User: The target is a ParB N-terminal domain-containing protein from Nocardioidaceae.

Target sequence: MDATTEHSSSSLLSLEMTDKLYPDHDFPSTADNLWHYGIDQDVPCFSLCTVNSVRVHPGQLLDDPDALESQEKVASLQQAIRSGDPLPPVYLLHTVSNDYDYYLFEGMHRFTASHRERADMLAWLAHIGCCGGPTPTERT

Starting binder: MSKLTLEQIMEIVLAAAVALADKGIEPEITFSRKGDQVTIEVDIKAGSYSEESEEAVEAFFAGQEFSPDQVELRIRRA

Co-folded model of the target and the binder:
Amino acid sequence: MDATTEHSSSSLLSLEMTDKLYPDHDFPSTADNLWHYGIDQDVPCFSLCTVNSVRVHPGQLLDDPDALESQEKVASLQQAIRSGDPLPPVYLLHTVSNDYDYYLFEGMHRFTASHRERADMLAWLAHIGCCGGPTPTERT
Amino acid sequence: MSKLTLEQIMEIVLAAAVALADKGIEPEITFSRKGDQVTIEVDIKAGSYSEESEEAVEAFFAGQEFSPDQVELRIRRA
């Protein structure tokens, strides 16, 4: 047990506050859709874990500087990370990539902020069927 | 009986992780669904594994008012 674990308890207690800071977080609807889509027949489980953001495929990073509202949301999340405030878990799948362990399917603003800050993130890791099953590259 | 929603399960697992971390237990928690029943598996690191840590996990989930038909709890040494 290291010192971060005691602040991690504070981290989890801050989830309600994080929702207020990131109102576009569609956690219940997205999670429910994934449950119906993946778990209804084929997704066997979720694991709650801490993940190094550099191990996540960068394809879902929000890098459009002209998307001002998204960039403002990312900047607000970066400030929360710098302040030591926790963020709600993102949603990941295993990937078969040689360079990355995970693919992100929900939590793009939190992922982008964590990646920029070089911070670990709390994540729900979905175990969907066989490795390399249908990966929602377009969020179907 | 009513089927637990994904949100309900995730909220409980997050609460479990906080409560167990407060006791010095760093669990990895995984859940899955088979029909209407959910299996929650709590893997306790070998350094924290003990009868006391198992009892703490059992006590947390016993307080969650699940029926045994809705949730199967498994505790393992990681």
């Amino acid at each position: 047990m290291d010192a971060t674990t005691e602040h991690s308890s504070s981290s989890l207690l801050s989830l309600e506050m994080t929702d207020k800071l990131y109102p576009d977080h569609d956690f219940p609807s997205t999670a429910d859709n994934l449950w119906h889509y993946g778990i209804d027949q084929d997704v066997p489980c979720f694991s709650l874990c801490t993940v190094n953001s550099v191990r996540v495929h960068p394809g879902q990073l929000l890098d459009d500087p002209d998307a001002l509202e998204s960039q403002e949301k990312v900047a607000s999340l970066q400030q929360a990370i710098r302040s030591g405030d926790p963020l709600p878990p993102v949603y990941l799948l295993h990937t078969v990539s040689n360079d990355y362990d995970y693919y992100l399917f929900e939590g793009m603003h939190r992922f982008t902020a964590s990646h920029r800050e070089r911070a670990d993130m709390l994540a729900w890791l979905a175990h969907i069927g066989c490795c390399g099953g249908p990966t929602p590259t377009e969020r179907t | 009986m009513s089927k637990l929603t994904l949100e309900q399960i995730m909220e409980i697992v997050l609460a479990a992780a906080v409560a167990l971390a407060d006791k010095g237990i760093e669990p990895e928690i995984t859940f899955s669904r088979k029909g209407d029943q959910v299996t929650i598996e709590v893997d306790i690191k070998a350094g924290s594994y003990s009868e006391e840590s198992e009892e703490a996990v059992e006590a947390f989930f016993a307080g969650q008012e699940f029926s045994p038909d809705q949730v199967e709890l498994r505790i393992r040494r990681a």

Advisor: All structures and binding effects here are computed predictions, not laboratory measurements.

User: True or false: E11R with Q64L strengthens predicted binding.

Advisor: True, and this mutant becomes the template, the best design so far. Neither original residue holds a steady contact. In a shifted pose, Arg11 on the binder's first helix forms a salt bridge with target Asp19, while Leu64 on its second helix rests against target Ser11. Neither replacement can take sole credit.

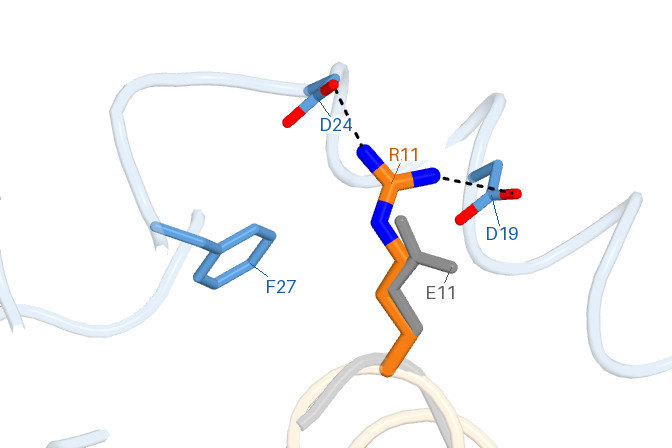
E11R near target Asp19, Asp24 and Phe27, with the old side chain gray, the new one orange and target residues blue. Throughout, dashed lines are the polar contacts of just the one model drawn; the description keeps to bonds found in a majority of the models.

User: Give a verdict on M10W, in the first helix: tighter, looser or the same?

Advisor: Looser, by prediction. Met10 nestles against the target's aromatic Phe27, Tyr91 and Trp124. With tryptophan, no reliable pose emerges, perhaps because its rigid rings fit less well than a flexible chain.

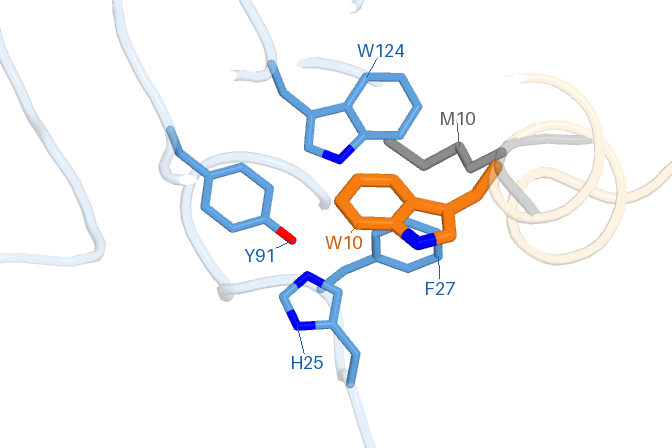
M10W near target Phe27, Tyr91 and Trp124.

User: Any binding benefit from R11D?

Advisor: No predicted benefit or harm, so Arg11 stays. The salt bridge to target Asp19 disappears, but the binder shifts and its Asp11 meets target Leu15 and Thr18, with a backbone hydrogen bond to the latter. The bridge appears dispensable.

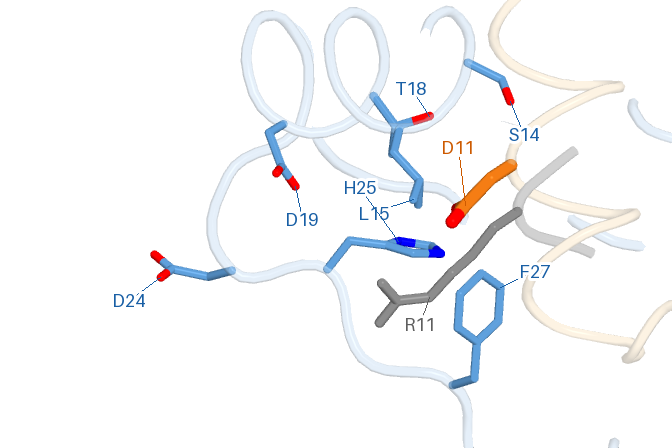
R11D near target Leu15, Thr18 and Asp19.

User: Does R33Q, in the first strand, bind more tightly or more loosely than the template?

Advisor: More tightly, in the model, making it the new template. Arg33 lies against target Pro44, whereas Gln33 reaches target Trp35. The shorter, neutral side chain may settle better beside that ring.

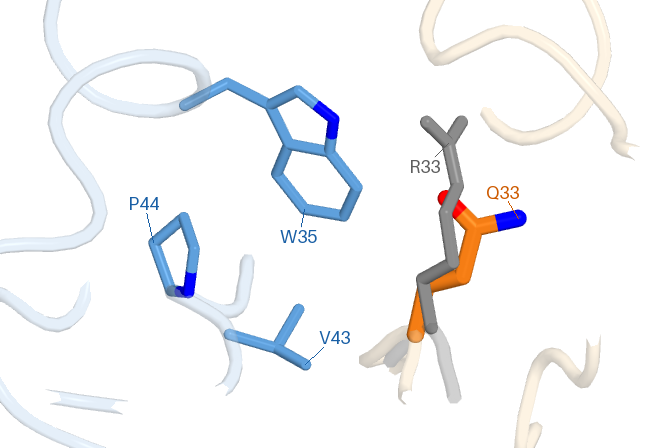
R33Q near target Trp35 and Pro44.

User: True or false: L14S, in the first helix, strengthens binding.

Advisor: False; predicted binding is far weaker. Leu14 sits among target Thr18, Tyr22, Leu48 and Pro89. Serine keeps Tyr22 and hydrogen-bonds to the backbone of target Leu21, but loses the rest as the pose moves. A small polar group probably cannot fill this largely hydrophobic site.

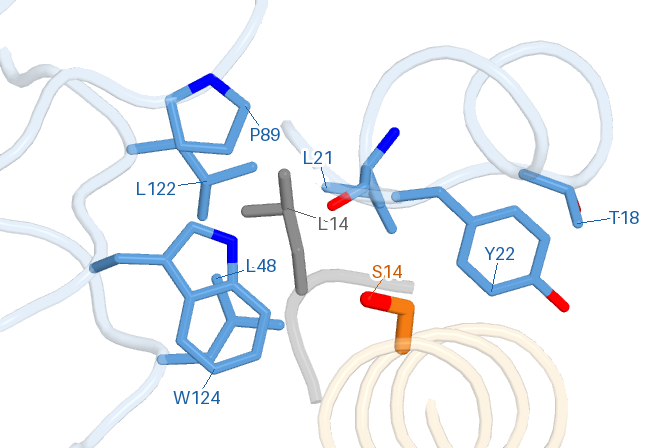
L14S near target Thr18, Leu21, Tyr22, Leu48 and Pro89.

User: Your verdict on L6V with R74N?

Advisor: About the same predicted binding, so neither is kept. In the first helix, Leu6 touches target Phe27, Trp35 and Phe46. Valine, still hydrophobic, keeps Phe27 and trades the others for Pro44. Position 74, in the third strand, has no lasting contact either way.

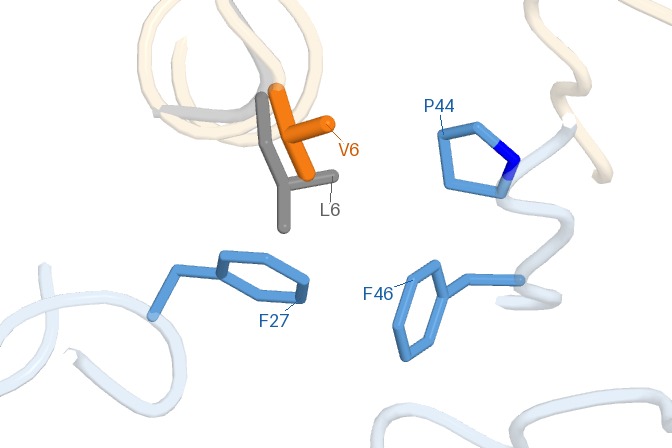
L6V near target Phe27, Pro44 and Phe46.

User: Any benefit from A19V, in the first helix?

Advisor: Yes, a predicted benefit, and it joins the template. Both alanine and valine only graze target Ser14, but binder Phe60 now leans on that serine too. The effect may be indirect, with valine helping to seat the binder's helices.

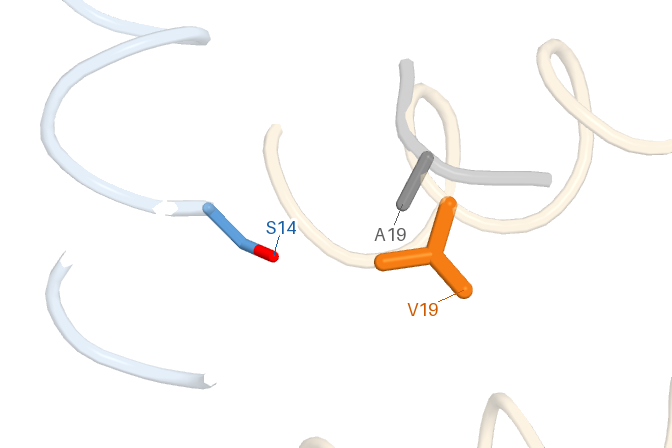
A19V near target Ser14.

User: Does L6F bind more tightly or more loosely?

Advisor: Far more loosely, the prediction says. Phenylalanine keeps leucine's current contacts with target Ala31, Trp35 and Phe46 and adds Leu34. However, the pose shifts, separating binder Ile9 from target Trp35 and binder Met10 from target Phe46. The ring's bulk probably displaces the helix.

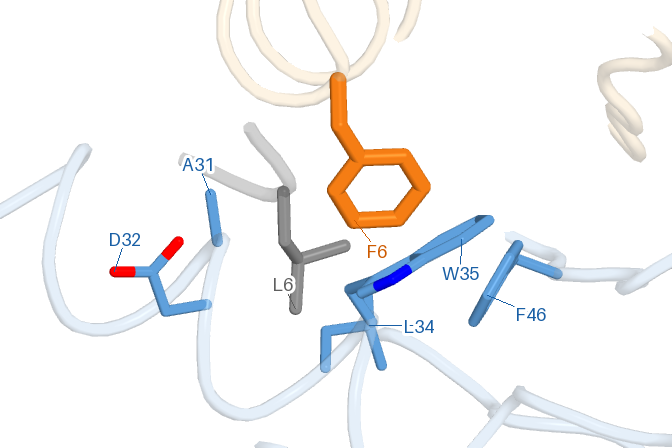
L6F near target Ala31, Leu34, Trp35 and Phe46.

User: True or false: F60L, in the second helix, strengthens binding.

Advisor: False; computed binding drops sharply. Phe60 covers target Ser11, Ser14 and Leu15, with a backbone hydrogen bond to Ser11. Leucine touches only target Leu13 in an altered pose, suggesting that the broad ring holds the binder against this target helix.

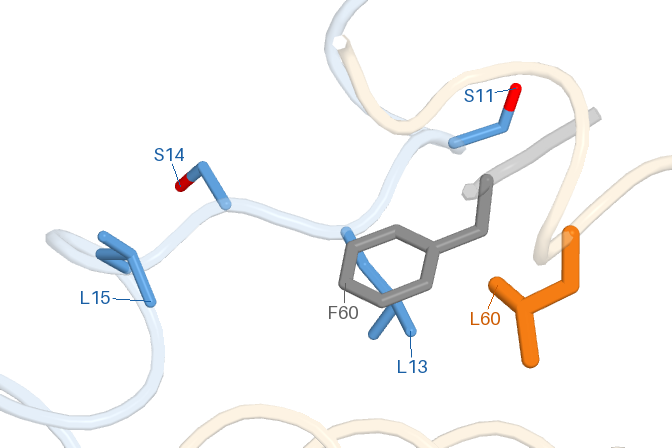
F60L near target Ser11, Leu13, Ser14 and Leu15.

User: Tighter, looser or the same for V18I with I29K?

Advisor: Much looser, as modelled. In the first helix, Ile18 keeps valine's contact with target Thr18 but swaps target Leu21 for Tyr22. In the first strand, Lys29 preserves the backbone hydrogen bond to target Leu48. Binder Ile9, Phe31 and Gln33 all lose target Trp35, which may explain the drop, though either replacement could be responsible.

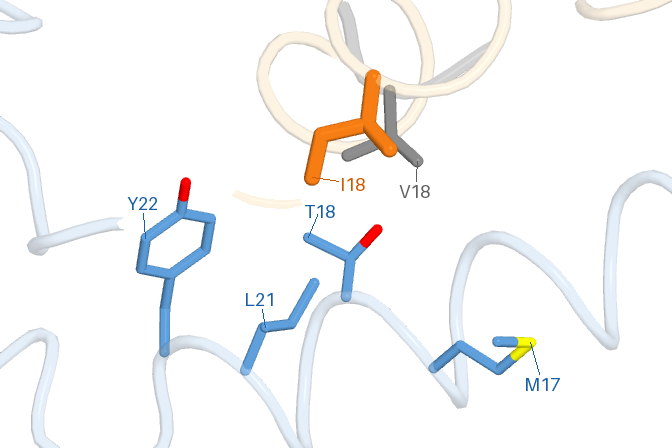
V18I near target Thr18, Leu21 and Tyr22.

User: Any benefit from E41Q, in the second strand?

Advisor: None predicted, and no harm; the template stands. Neither side chain steadily engages the target, so the charge seems unimportant.

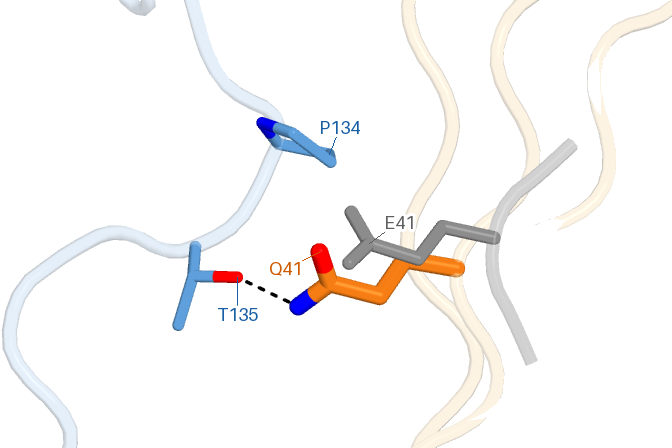
E41Q near target Pro134 and Thr135.

User: Does M10A with F60M bind more tightly or more loosely?

Advisor: Far more loosely, by prediction, with no trustworthy pose. The template's Met10 contacts target Phe27, Phe46, Tyr91 and Trp124, while its Phe60 covers the target helix around Ser14. Losing hydrophobic surface at both sites is a plausible cause, but their effects cannot be separated.

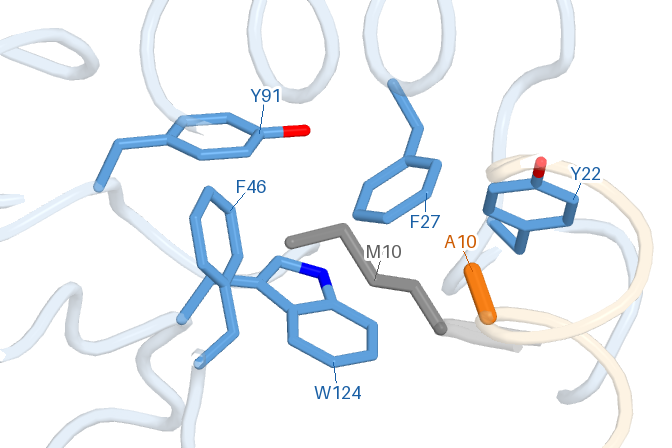
M10A near target Phe27, Phe46, Tyr91 and Trp124.

User: True or false: M10W strengthens binding on the current template.

Advisor: False; predicted binding is much weaker. This time tryptophan finds a pose, keeping methionine's aromatic partners and adding target Ala31. Yet binder Ile9 and Gln33 lose target Trp35, so accommodating the larger side chain may disturb the surrounding fit.

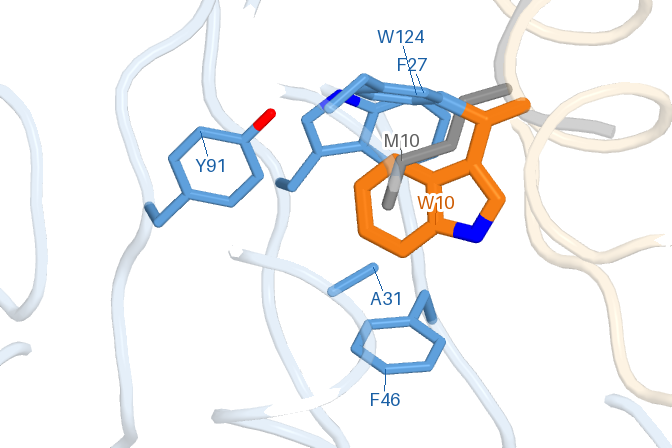
M10W near target Phe27, Ala31, Phe46, Tyr91 and Trp124.

User: And the verdict on V19Y?

Advisor: Looser, in the model. Tyrosine merely brushes target Ser10 and Ser14. Binder Ala15 gains a backbone hydrogen bond to Ser14, but binder Phe60 loses the contact with that serine that came with valine. Tyrosine may be too large to support that arrangement.

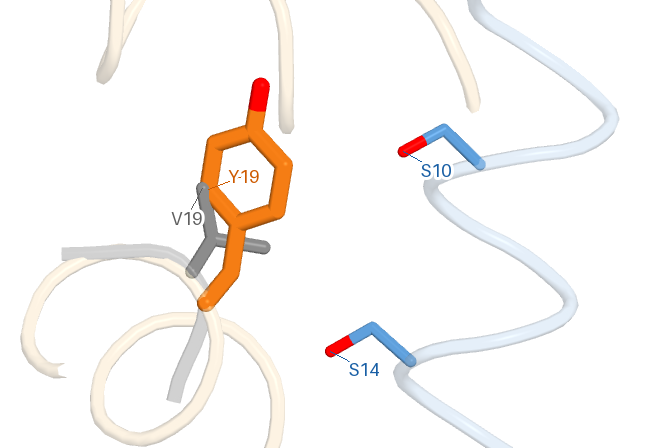
V19Y near target Ser10 and Ser14.

User: Any benefit from L64N?

Advisor: None; it is a large predicted liability. Leu64 lies against target Ser11 and Leu15, while polar asparagine holds no stable contact. The pose moves, and binder Phe60 loses its hydrogen bond to target Ser11. Leucine's hydrophobic surface probably helps anchor the second helix.

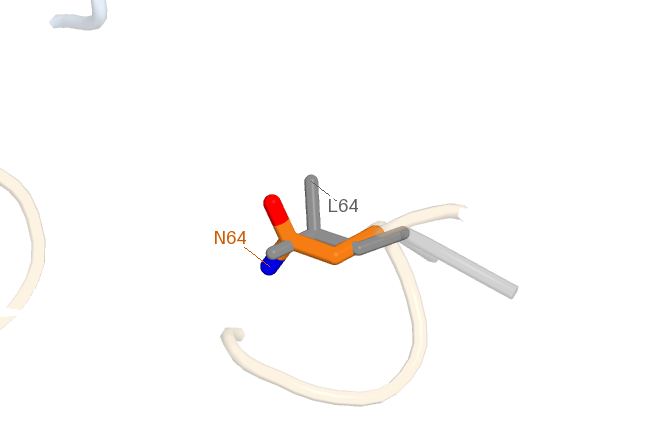
L64N, with no target residue close enough to be drawn.

User: Does Q33R bind more tightly or more loosely?

Advisor: More loosely, as computed. Restoring arginine gives up glutamine's contact with target Trp35 for glancing ones with target Val43 and Pro44, consistent with the earlier gain from R33Q.

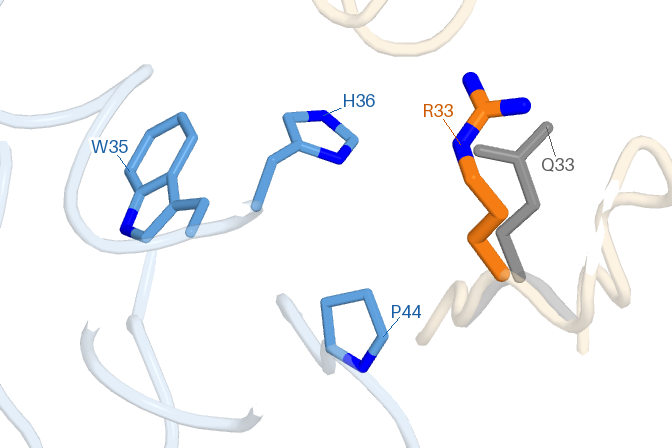
Q33R near target Trp35 and Pro44.

User: True or false: E7D with F31N strengthens binding.

Advisor: False; predicted binding falls steeply. In the first helix, Glu7 rests on target Phe27, which the shorter aspartate scarcely reaches. In the first strand, Phe31 touches target Trp35, Phe46 and Trp124. Asparagine keeps Phe46 and adds hydrogen bonds to the target backbone, but loses both tryptophans. Lost aromatic packing is a likely cause, though E7D may contribute.

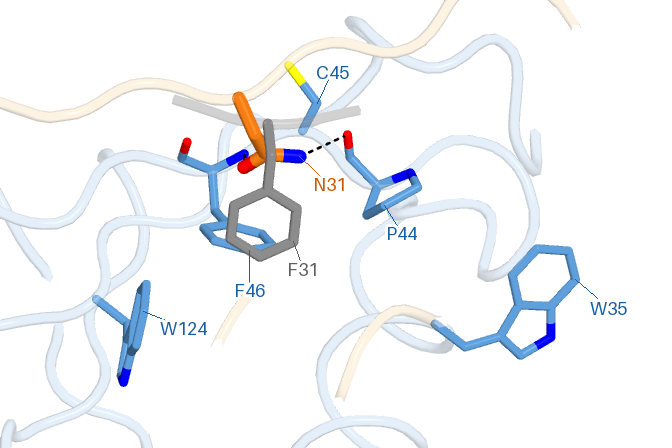
F31N near target Trp35, Pro44, Phe46 and Trp124.

User: Which design is best overall?

Advisor: The template carrying E11R, A19V, R33Q and Q64L. It is predicted to bind far better than the starting binder, with a confidently modelled interface.

Final binder: MSKLTLEQIMRIVLAAAVVLADKGIEPEITFSQKGDQVTIEVDIKAGSYSEESEEAVEAFFAGLEFSPDQVELRIRRA

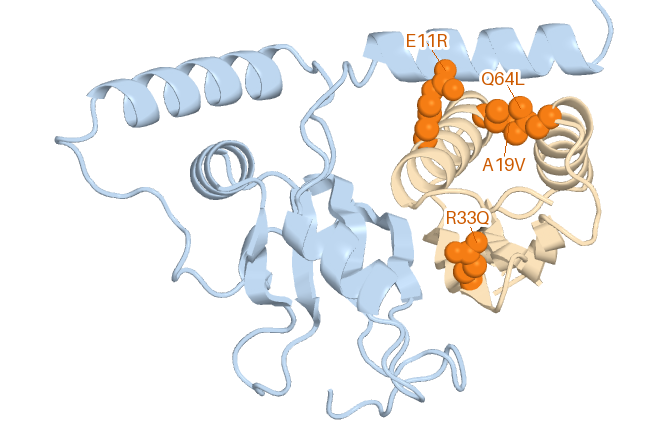
The whole final complex, with the target pale blue, the binder pale orange and side chains that differ from the start as orange spheres.

User: What does this target want from a binder?

Advisor: The predictions favor well-fitted hydrophobic side chains. On the binder's first helix, that means leucine or perhaps valine at 6, flexible methionine at 10 against the target's aromatic cluster, leucine at 14 and valine at 19. On the second helix, they favor Phe60 and Leu64 against the target's helix around Ser11 and Leu15.

The binder's first strand pairs with the target's through backbone hydrogen bonds, Ile29 to target Leu48 and Phe31 to target Phe46. Glutamine is preferred at 33, and probably an aromatic ring at 31, both touching target Trp35. Binder positions 11 and 41 tolerate a change of charge.

The predictions disfavor bulky rings at 6, 10 and 19, small polar residues at 14 and 64, leucine at 60 and arginine at 33. Extra contacts or hydrogen bonds seem a poor trade when they disturb the existing hydrophobic fit.